# A nanobody against 3-hydroxyisobutyrate dehydrogenase

The target was a 3-hydroxyisobutyrate dehydrogenase from Chloroflexota, possibly a single domain of the enzyme.

Target sequence: MDLSTNSPTAIRRIHDMCAEKGVTVLDAPVSGGTYGAAAATLAVMVGGDKSVYDRMKPTLDAIGSHVVYCGPIGNGMVCKICNNLLSMGIGVLMTEALTMGVKAGVDLATLADVIANSTGGNKRPN

The binder was a 126-residue nanobody, numbered sequentially along its chain rather than by an antibody scheme.

Starting sequence: QVQLVESGGGLVQAGDSLRLSCAASGRTFSSGIMGWFRQALGKEREFVAVINLRSGRTYYTDSVKGRFTISRDNAKNTVYLQMNSLKPEDTAVYYCARINLEILAGLILIYGKDYWGQGTQVTVSS

Predicted starting complex, target first:
Amino acid sequence: MDLSTNSPTAIRRIHDMCAEKGVTVLDAPVSGGTYGAAAATLAVMVGGDKSVYDRMKPTLDAIGSHVVYCGPIGNGMVCKICNNLLSMGIGVLMTEALTMGVKAGVDLATLADVIANSTGGNKRPN
Amino acid sequence: QVQLVESGGGLVQAGDSLRLSCAASGRTFSSGIMGWFRQALGKEREFVAVINLRSGRTYYTDSVKGRFTISRDNAKNTVYLQMNSLKPEDTAVYYCARINLEILAGLILIYGKDYWGQGTQVTVSS
């Protein structure tokens, strides 16, 4: 089974099916991409039974640097979906903003530098 | 039955080095998380260094980064912790552990039993 699904509903169903077979499931999607992996700064957004999360916390801390309990099973994926919506939306908006500025006659490199050093440059590496 | 046997602990002075070994008997582990946790007197157990047995990726708690190195020898079914520049704050009982889980596409599947060693005392005098 490919568990790369981004559906909280599918995750909750998998959780219930696995529980019938004695397998405990946590959804634990990560955020941080290439920078997160390289710097060991992955945010791990955990959904599942709180008592299971608490028991596993030391182990989770070993694989993620920012481990956050998000609530019942599937809620970790909800948090990831929300973050991905913002991340994807910011990318589209950046493209539109750069296009608008260039059409208005602003040099692209100048515009990009201004944005990177202003509030529109949200999620700077530092 | 699987047993984890730690060795290499002892009394040393600040600045010294020790190498801990954890030999697994009973079967070979090819997946999961294996490594070292420690518990100082009056404190909760914390992770120190772990290695993902499938990927070989290593993780360290911040206080030991640059001083401790975890490694493995699959042929001997053994995991090592090289501890350099030891400090009095490193004084603890060090436990070897193998955590029985799979990380699959944003899910953590917990199946079977975790294994813990009996612990080995490391004491660093100031």

The site on the target comprised a strand from Thr24 to Asp27, helical surfaces around Ile11 and from Arg55 to Ile63, and adjoining loops. The binder's CDR3 lay along the strand, while its CDR2 and framework met the second helical surface. All structures and binding effects described here came from computation, not measurement. Each design was built on the incumbent, the best design up to that point, and compared with it.

## CDR3 along the target strand

The binder was first changed by G106K, L107K and L109Y, and predicted binding was impaired. Its Gly106 had made a backbone hydrogen bond with target Ala28, Leu107 had rested on Ile11 and Asp27, and Leu109 on Val25. The new design had no reliable docked position. Charge or bulk may have disturbed this stretch, but no single substitution could be blamed.

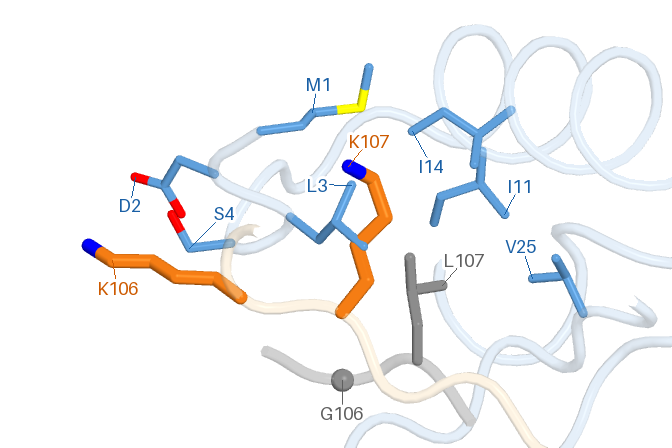
L107K and G106K near target Ile11, Ile14 and Val25, with old side chains gray, new ones orange and target residues blue. Only one of the repeated predictions is pictured each time, with dashes for its possible hydrogen bonds; some don't hold up in repeat predictions, and the text doesn't count them.

In silico, L107N alone lowered affinity for the target. The leucine's contacts with target Ile11 and Asp27 gave way to an uncertain binding mode. Asparagine is similar in size but polar, which suggested that the surface around Ile11 needed a hydrophobic partner.

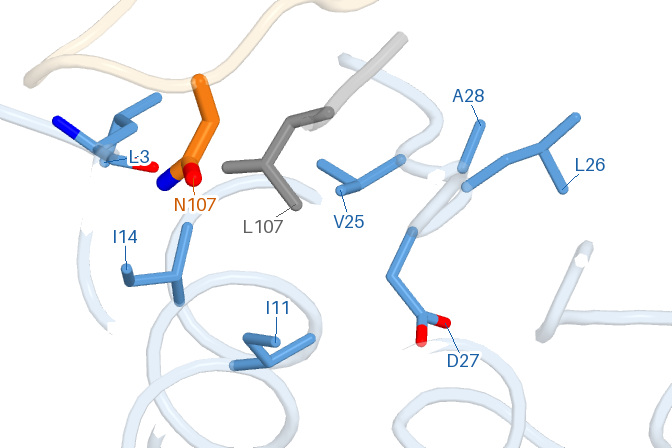
L107N with target Ile11, Ile14 and Asp27.

Consider next L107K, I108F and I110S, which together worsened modelled binding. The binder's Ile108 and Ile110 had paired their backbones with target Leu26 and Thr24, respectively, while also packing against Ala28 and against Thr24, Leu26 and Met56. No dependable complex emerged, and the polar residue at 107 might alone have explained that.

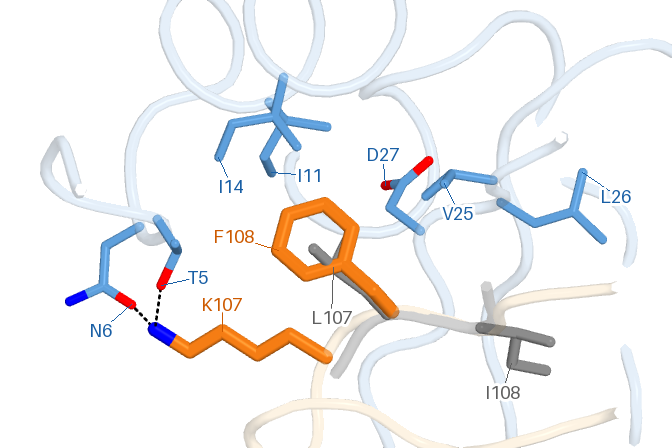
L107K and I108F with target Ile11, Val25 and Leu26.

The combination G106R, I108V and I110H made the binder a poorer predicted partner. All three positions had hydrogen-bonded to the target through their backbones, and the model could no longer place the binder with confidence. Such bonds are available to almost any residue, so side-chain fit or loop shape was the likelier problem.

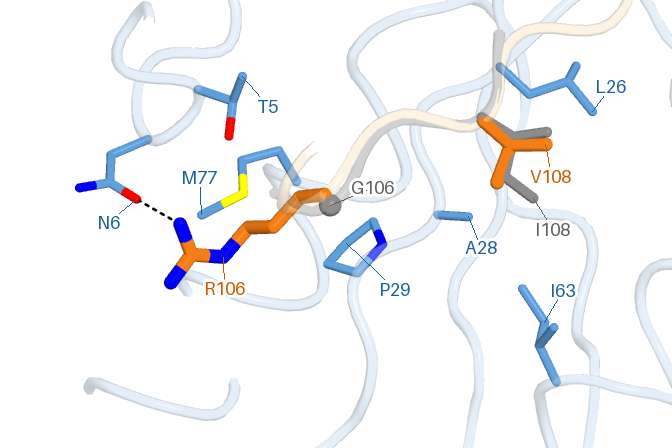
G106R and I108V with target Leu26, Ala28 and Pro29.

Given I99L, L104F and L107D, the model expected diminished binding and found no settled arrangement. The binder's Ile99 had lain against target Thr59, whereas Leu104 had no persistent contact. Aspartate at 107 would have brought a negative charge near target Ile11 and Asp27, a plausible though unisolated cause.

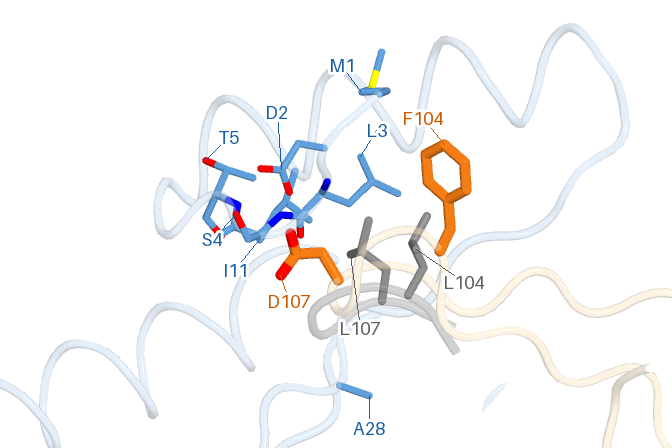
L107D and L104F with target Thr5, Ile11 and Ala28.

With L109D, computed binding got worse. The leucine had covered target Val25, and with aspartate the docking became uncertain. A carboxylate is costly to strip of water, and a valine side chain offers it nothing in return.

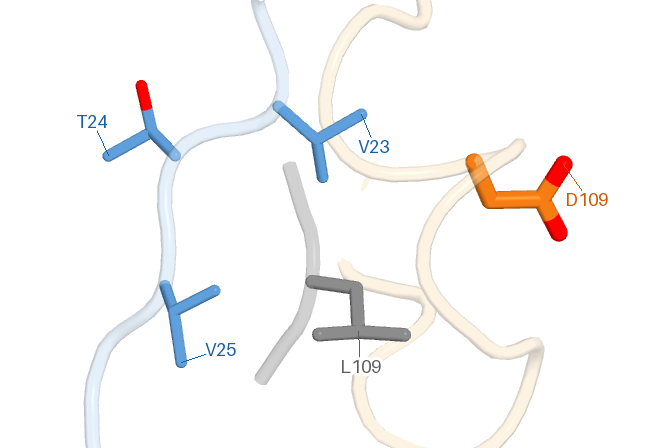
L109D with target Val23, Thr24 and Val25.

## CDR2 at the helix, and the neighbouring loops

The binder was then changed by Y59Q, and a large enhancement of predicted binding followed. Its Tyr59 had packed against target Ala62 and Ile63, whereas the glutamine lay against Asp61. Nearby, the binder's Phe47 left Ala62 and gained Pro58, Asn52 packed against Ala62, and Arg57 gained a hydrogen bond to the Asp61 backbone. Removing the bulky ring probably let CDR2 settle differently on the end of the helix. This design became the incumbent.

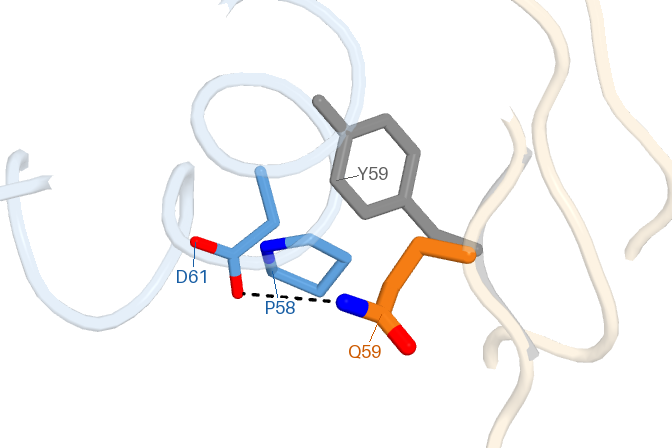
Y59Q with target Pro58 and Asp61.

In silico, R57L, L107S and I110L sharply lowered affinity, leaving no credible complex. The binder's Arg57 had hydrogen-bonded to the backbones of target Asp61 and Gly64, which a leucine side chain cannot do. Serine also removed the hydrophobic group that had met target Ile11, Ile14 and Asp27. Either loss could have mattered, and the effect of I110L could not be separated.

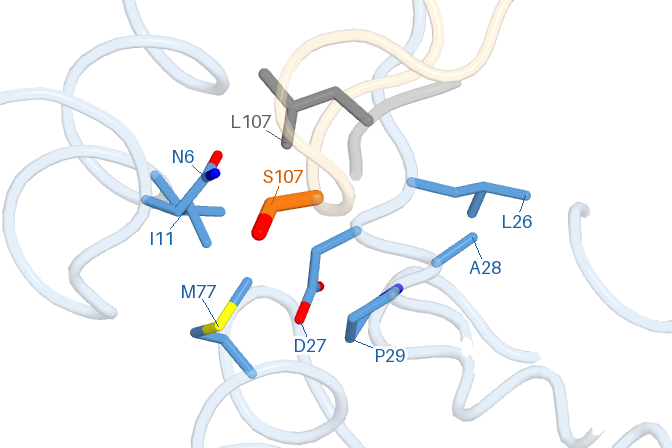
L107S with target Ile11, Asp27 and Ala28.

Consider N52V, which worsened predicted binding. The asparagine had packed on target Ala62 and hydrogen-bonded to its backbone, whereas valine only grazed it. The binder's Arg57 also lost its bond to Asp61 and its contact with Ser65. The amide therefore seemed both to engage the helix and to help position its neighbour.

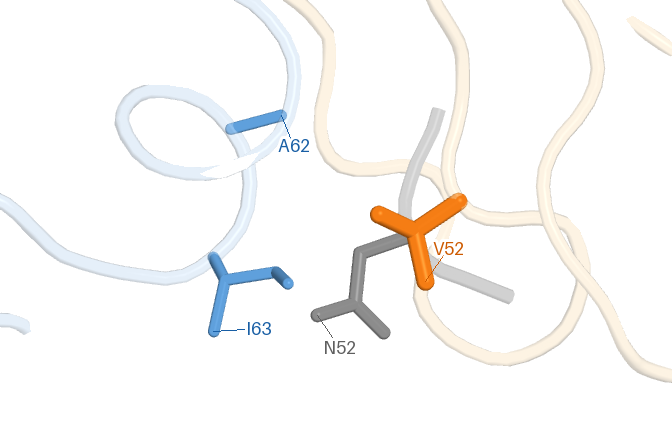
N52V with target Ala62 and Ile63.

The single substitution I108K made the design bind much worse in the model. Isoleucine had paired with the backbone of target Leu26 and packed against Ala28, but with lysine no position was well defined. A long, charged side chain was presumably a poor fit for this nonpolar surface.

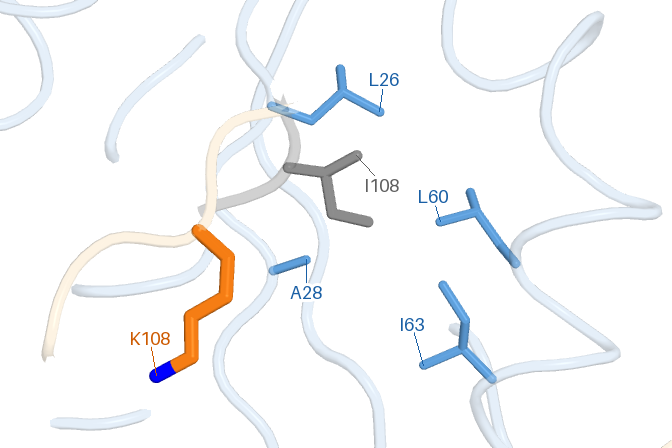
I108K with target Leu26, Ala28, Leu60 and Ile63.

Given N52S, G106L and I108L, the expected binding was greatly diminished, and the binder could not be reliably docked. Serine may have been too short to replace the bond from Asn52 to target Ala62. The leucines added bulk and moved a branch point where CDR3 had met target Ala28 and Leu26. Their separate effects remained unknown.

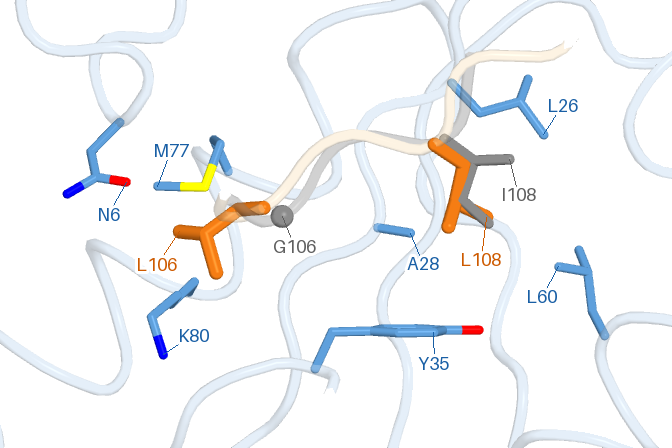
I108L and G106L with target Leu26, Ala28 and Leu60.

When it came to I33T, N52G and G106L, predicted binding fell steeply, without a trustworthy pose. The binder's Ile33, in CDR1, had packed against target Thr59, and threonine offered less nonpolar surface. Glycine removed the amide that had bonded to target Ala62, while leucine at 106 may again have crowded the loop near Ala28.

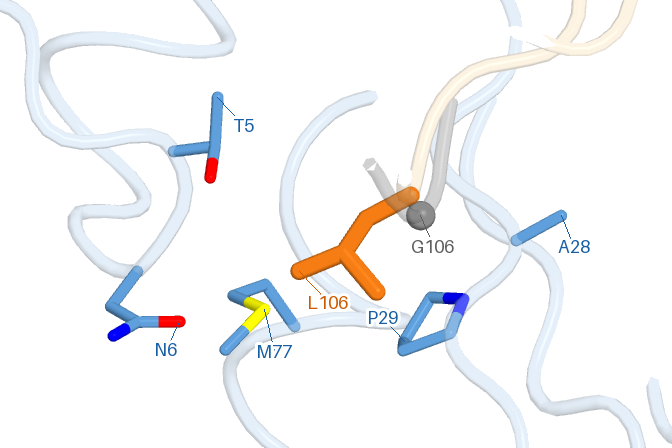
G106L with target Asn6, Ala28 and Pro29.

## The flanks of the paired strand and the helix face

The binder was changed by L104E, A105G and I110L, and modelled binding was enhanced. Position 104 had no lasting target contact before or after. Ala105 had only brushed target Asn6, whereas Gly105 formed a backbone hydrogen bond to Thr5. Leu110 kept the backbone bond to target Thr24 and the packing on Thr24 and Met56, though not on Leu26. The binder's Ile103 also gained target Tyr35, and Leu107 gained Thr5 and Val25. The loop had apparently reseated itself, with the credit belonging to the set. All three substitutions passed into the new incumbent.

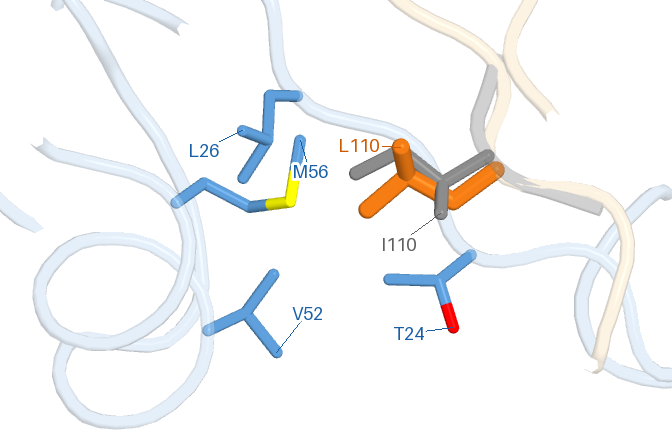
I110L with target Thr24, Leu26 and Met56.

In silico, I33L, R57G and I108L greatly lowered affinity, and the binding mode became unresolved. Glycine deleted the arginine side chain that had bonded to target Asp61 and packed on Ala62. The two leucines preserved hydrophobicity but changed the shapes presented to target Thr59 and Ala28, so any of the three might have contributed.

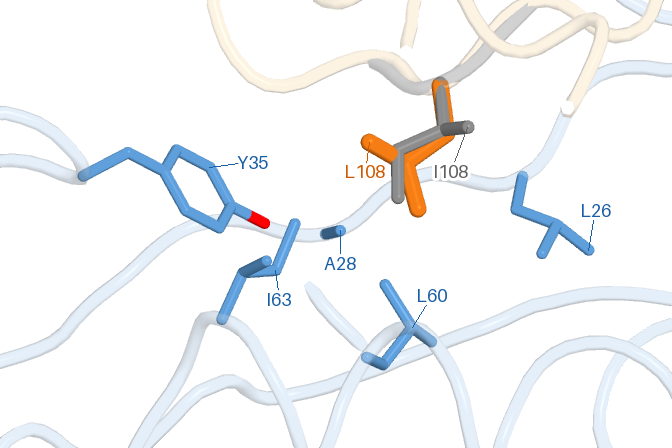
I108L with target Leu26, Ala28 and Ile63.

Consider N52E, S55H and L109I, which severely worsened computed binding. Glutamate lost the asparagine's hydrogen bond and merely skimmed target Ala62, as might be expected of a side chain that cannot donate to a backbone carbonyl. Position 55 stayed marginal, brushing target Gly36 and Ala38 instead of Gly36 and Ala62. Ile109 traded packing on target Val25 for faint contact with Val23 and Thr24, and the binder's Tyr111 lost Val23. Both CDR2 and CDR3 had loosened.

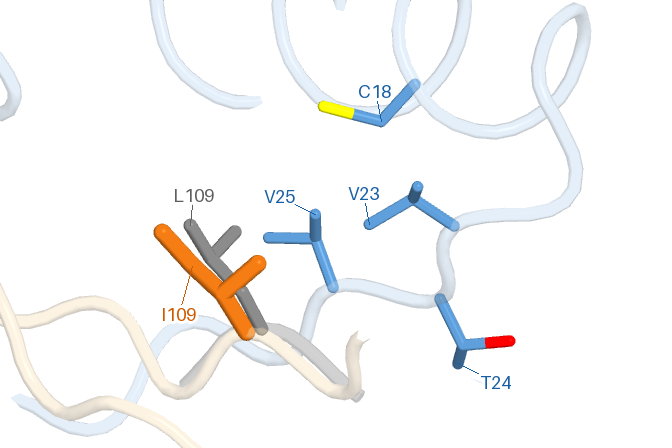
L109I with target Val23, Thr24 and Val25.

Together, R54S, I99R and G112P made the binder a better predicted partner. Position 54 made no sustained target contact in either form. Ile99 had scarcely reached target Met56 and Thr59, whereas arginine packed against the first and hydrogen-bonded to the second, a pairing suited to its long aliphatic stem and polar tip. Pro112 packed on target Gly22, which glycine had only grazed, and may have stiffened the loop. None was tested alone, and all three were carried forward.

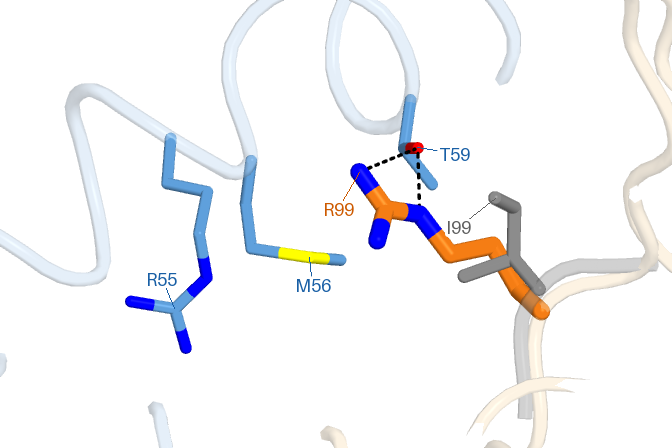
I99R with target Arg55, Met56 and Thr59.

Given R99V, L101G and I108L, the model expected much weaker binding and gave no convincing complex. Valine could not reproduce the arginine's reach or its bond to target Thr59, and glycine removed the light touch of Leu101 on target Met56 and Thr59. I108L had now accompanied a large loss each time it appeared, though never by itself.

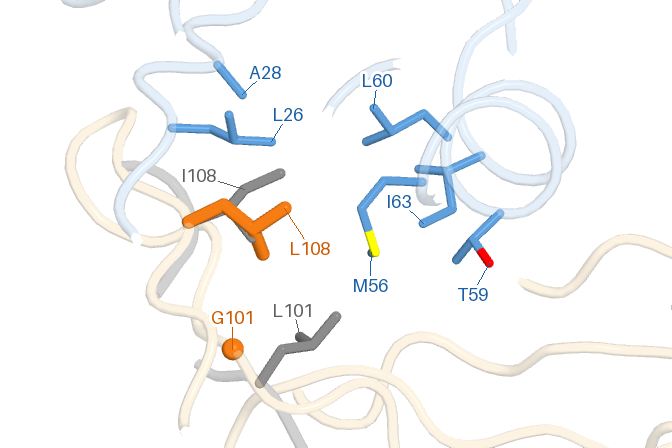
I108L and L101G with target Leu26, Ala28, Met56 and Thr59.

With G105S, predicted binding stayed about where it was. In this incumbent the glycine only brushed target Thr5 and Asn6, and serine brushed Asn6 alone. The binder's Arg99 lost its packing on target Met56, at no evident cost. Position 105 seemed to accept either small residue, and the incumbent was retained.

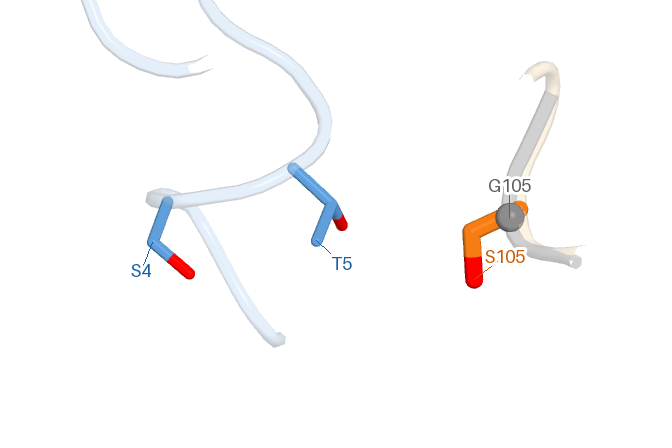
G105S with target Ser4 and Thr5.

## The assembled interface

The best design carried R54S, Y59Q, I99R, L104E, A105G, I110L and G112P. It was predicted to bind far better than the starting nanobody, with a confidently modelled interface.

Final sequence: QVQLVESGGGLVQAGDSLRLSCAASGRTFSSGIMGWFRQALGKEREFVAVINLSSGRTQYTDSVKGRFTISRDNAKNTVYLQMNSLKPEDTAVYYCARRNLEIEGGLILLYPKDYWGQGTQVTVSS

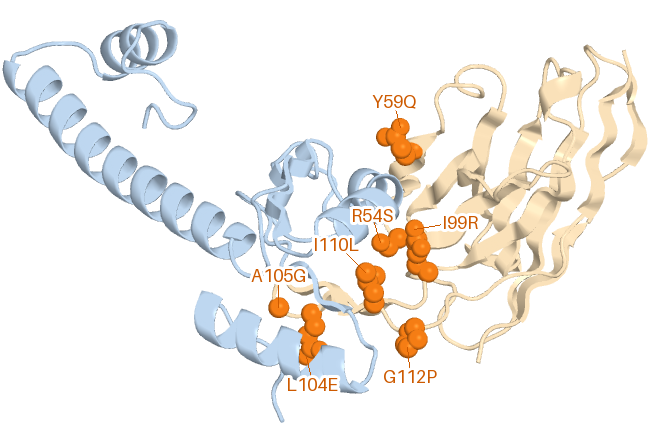
The final complex, with the target pale blue, the binder pale orange and side chains that differ from the start as orange spheres.

Along the target strand, the predictions favored a CDR3 whose residues 106, 108 and 110 paired their backbones with Ala28, Leu26 and Thr24. The preferred side chains were nonpolar: Leu107 against target Ile11 and Ile14, Ile108 against Ala28, Leu109 against Val25 and Leu110 against Met56. Polar or charged residues at 107, 108 and 109 each lowered predicted binding on their own. Designs that enlarged Gly106 or reshaped Ile108 also fared badly, although that evidence came only from combinations.

At the helix, the predictions favored hydrogen-bond donors, with the binder's Asn52 and Arg57 reaching the target backbone at Ala62, Asp61 and Gly64, and Arg99 reaching target Thr59. They strongly preferred glutamine to tyrosine at binder position 59, and every design that replaced Asn52 or Arg57 lost ground. Overall, the modelled target favored a closely fitted hydrophobic strand, free of added charge, beside polar side chains that met the end of its helix.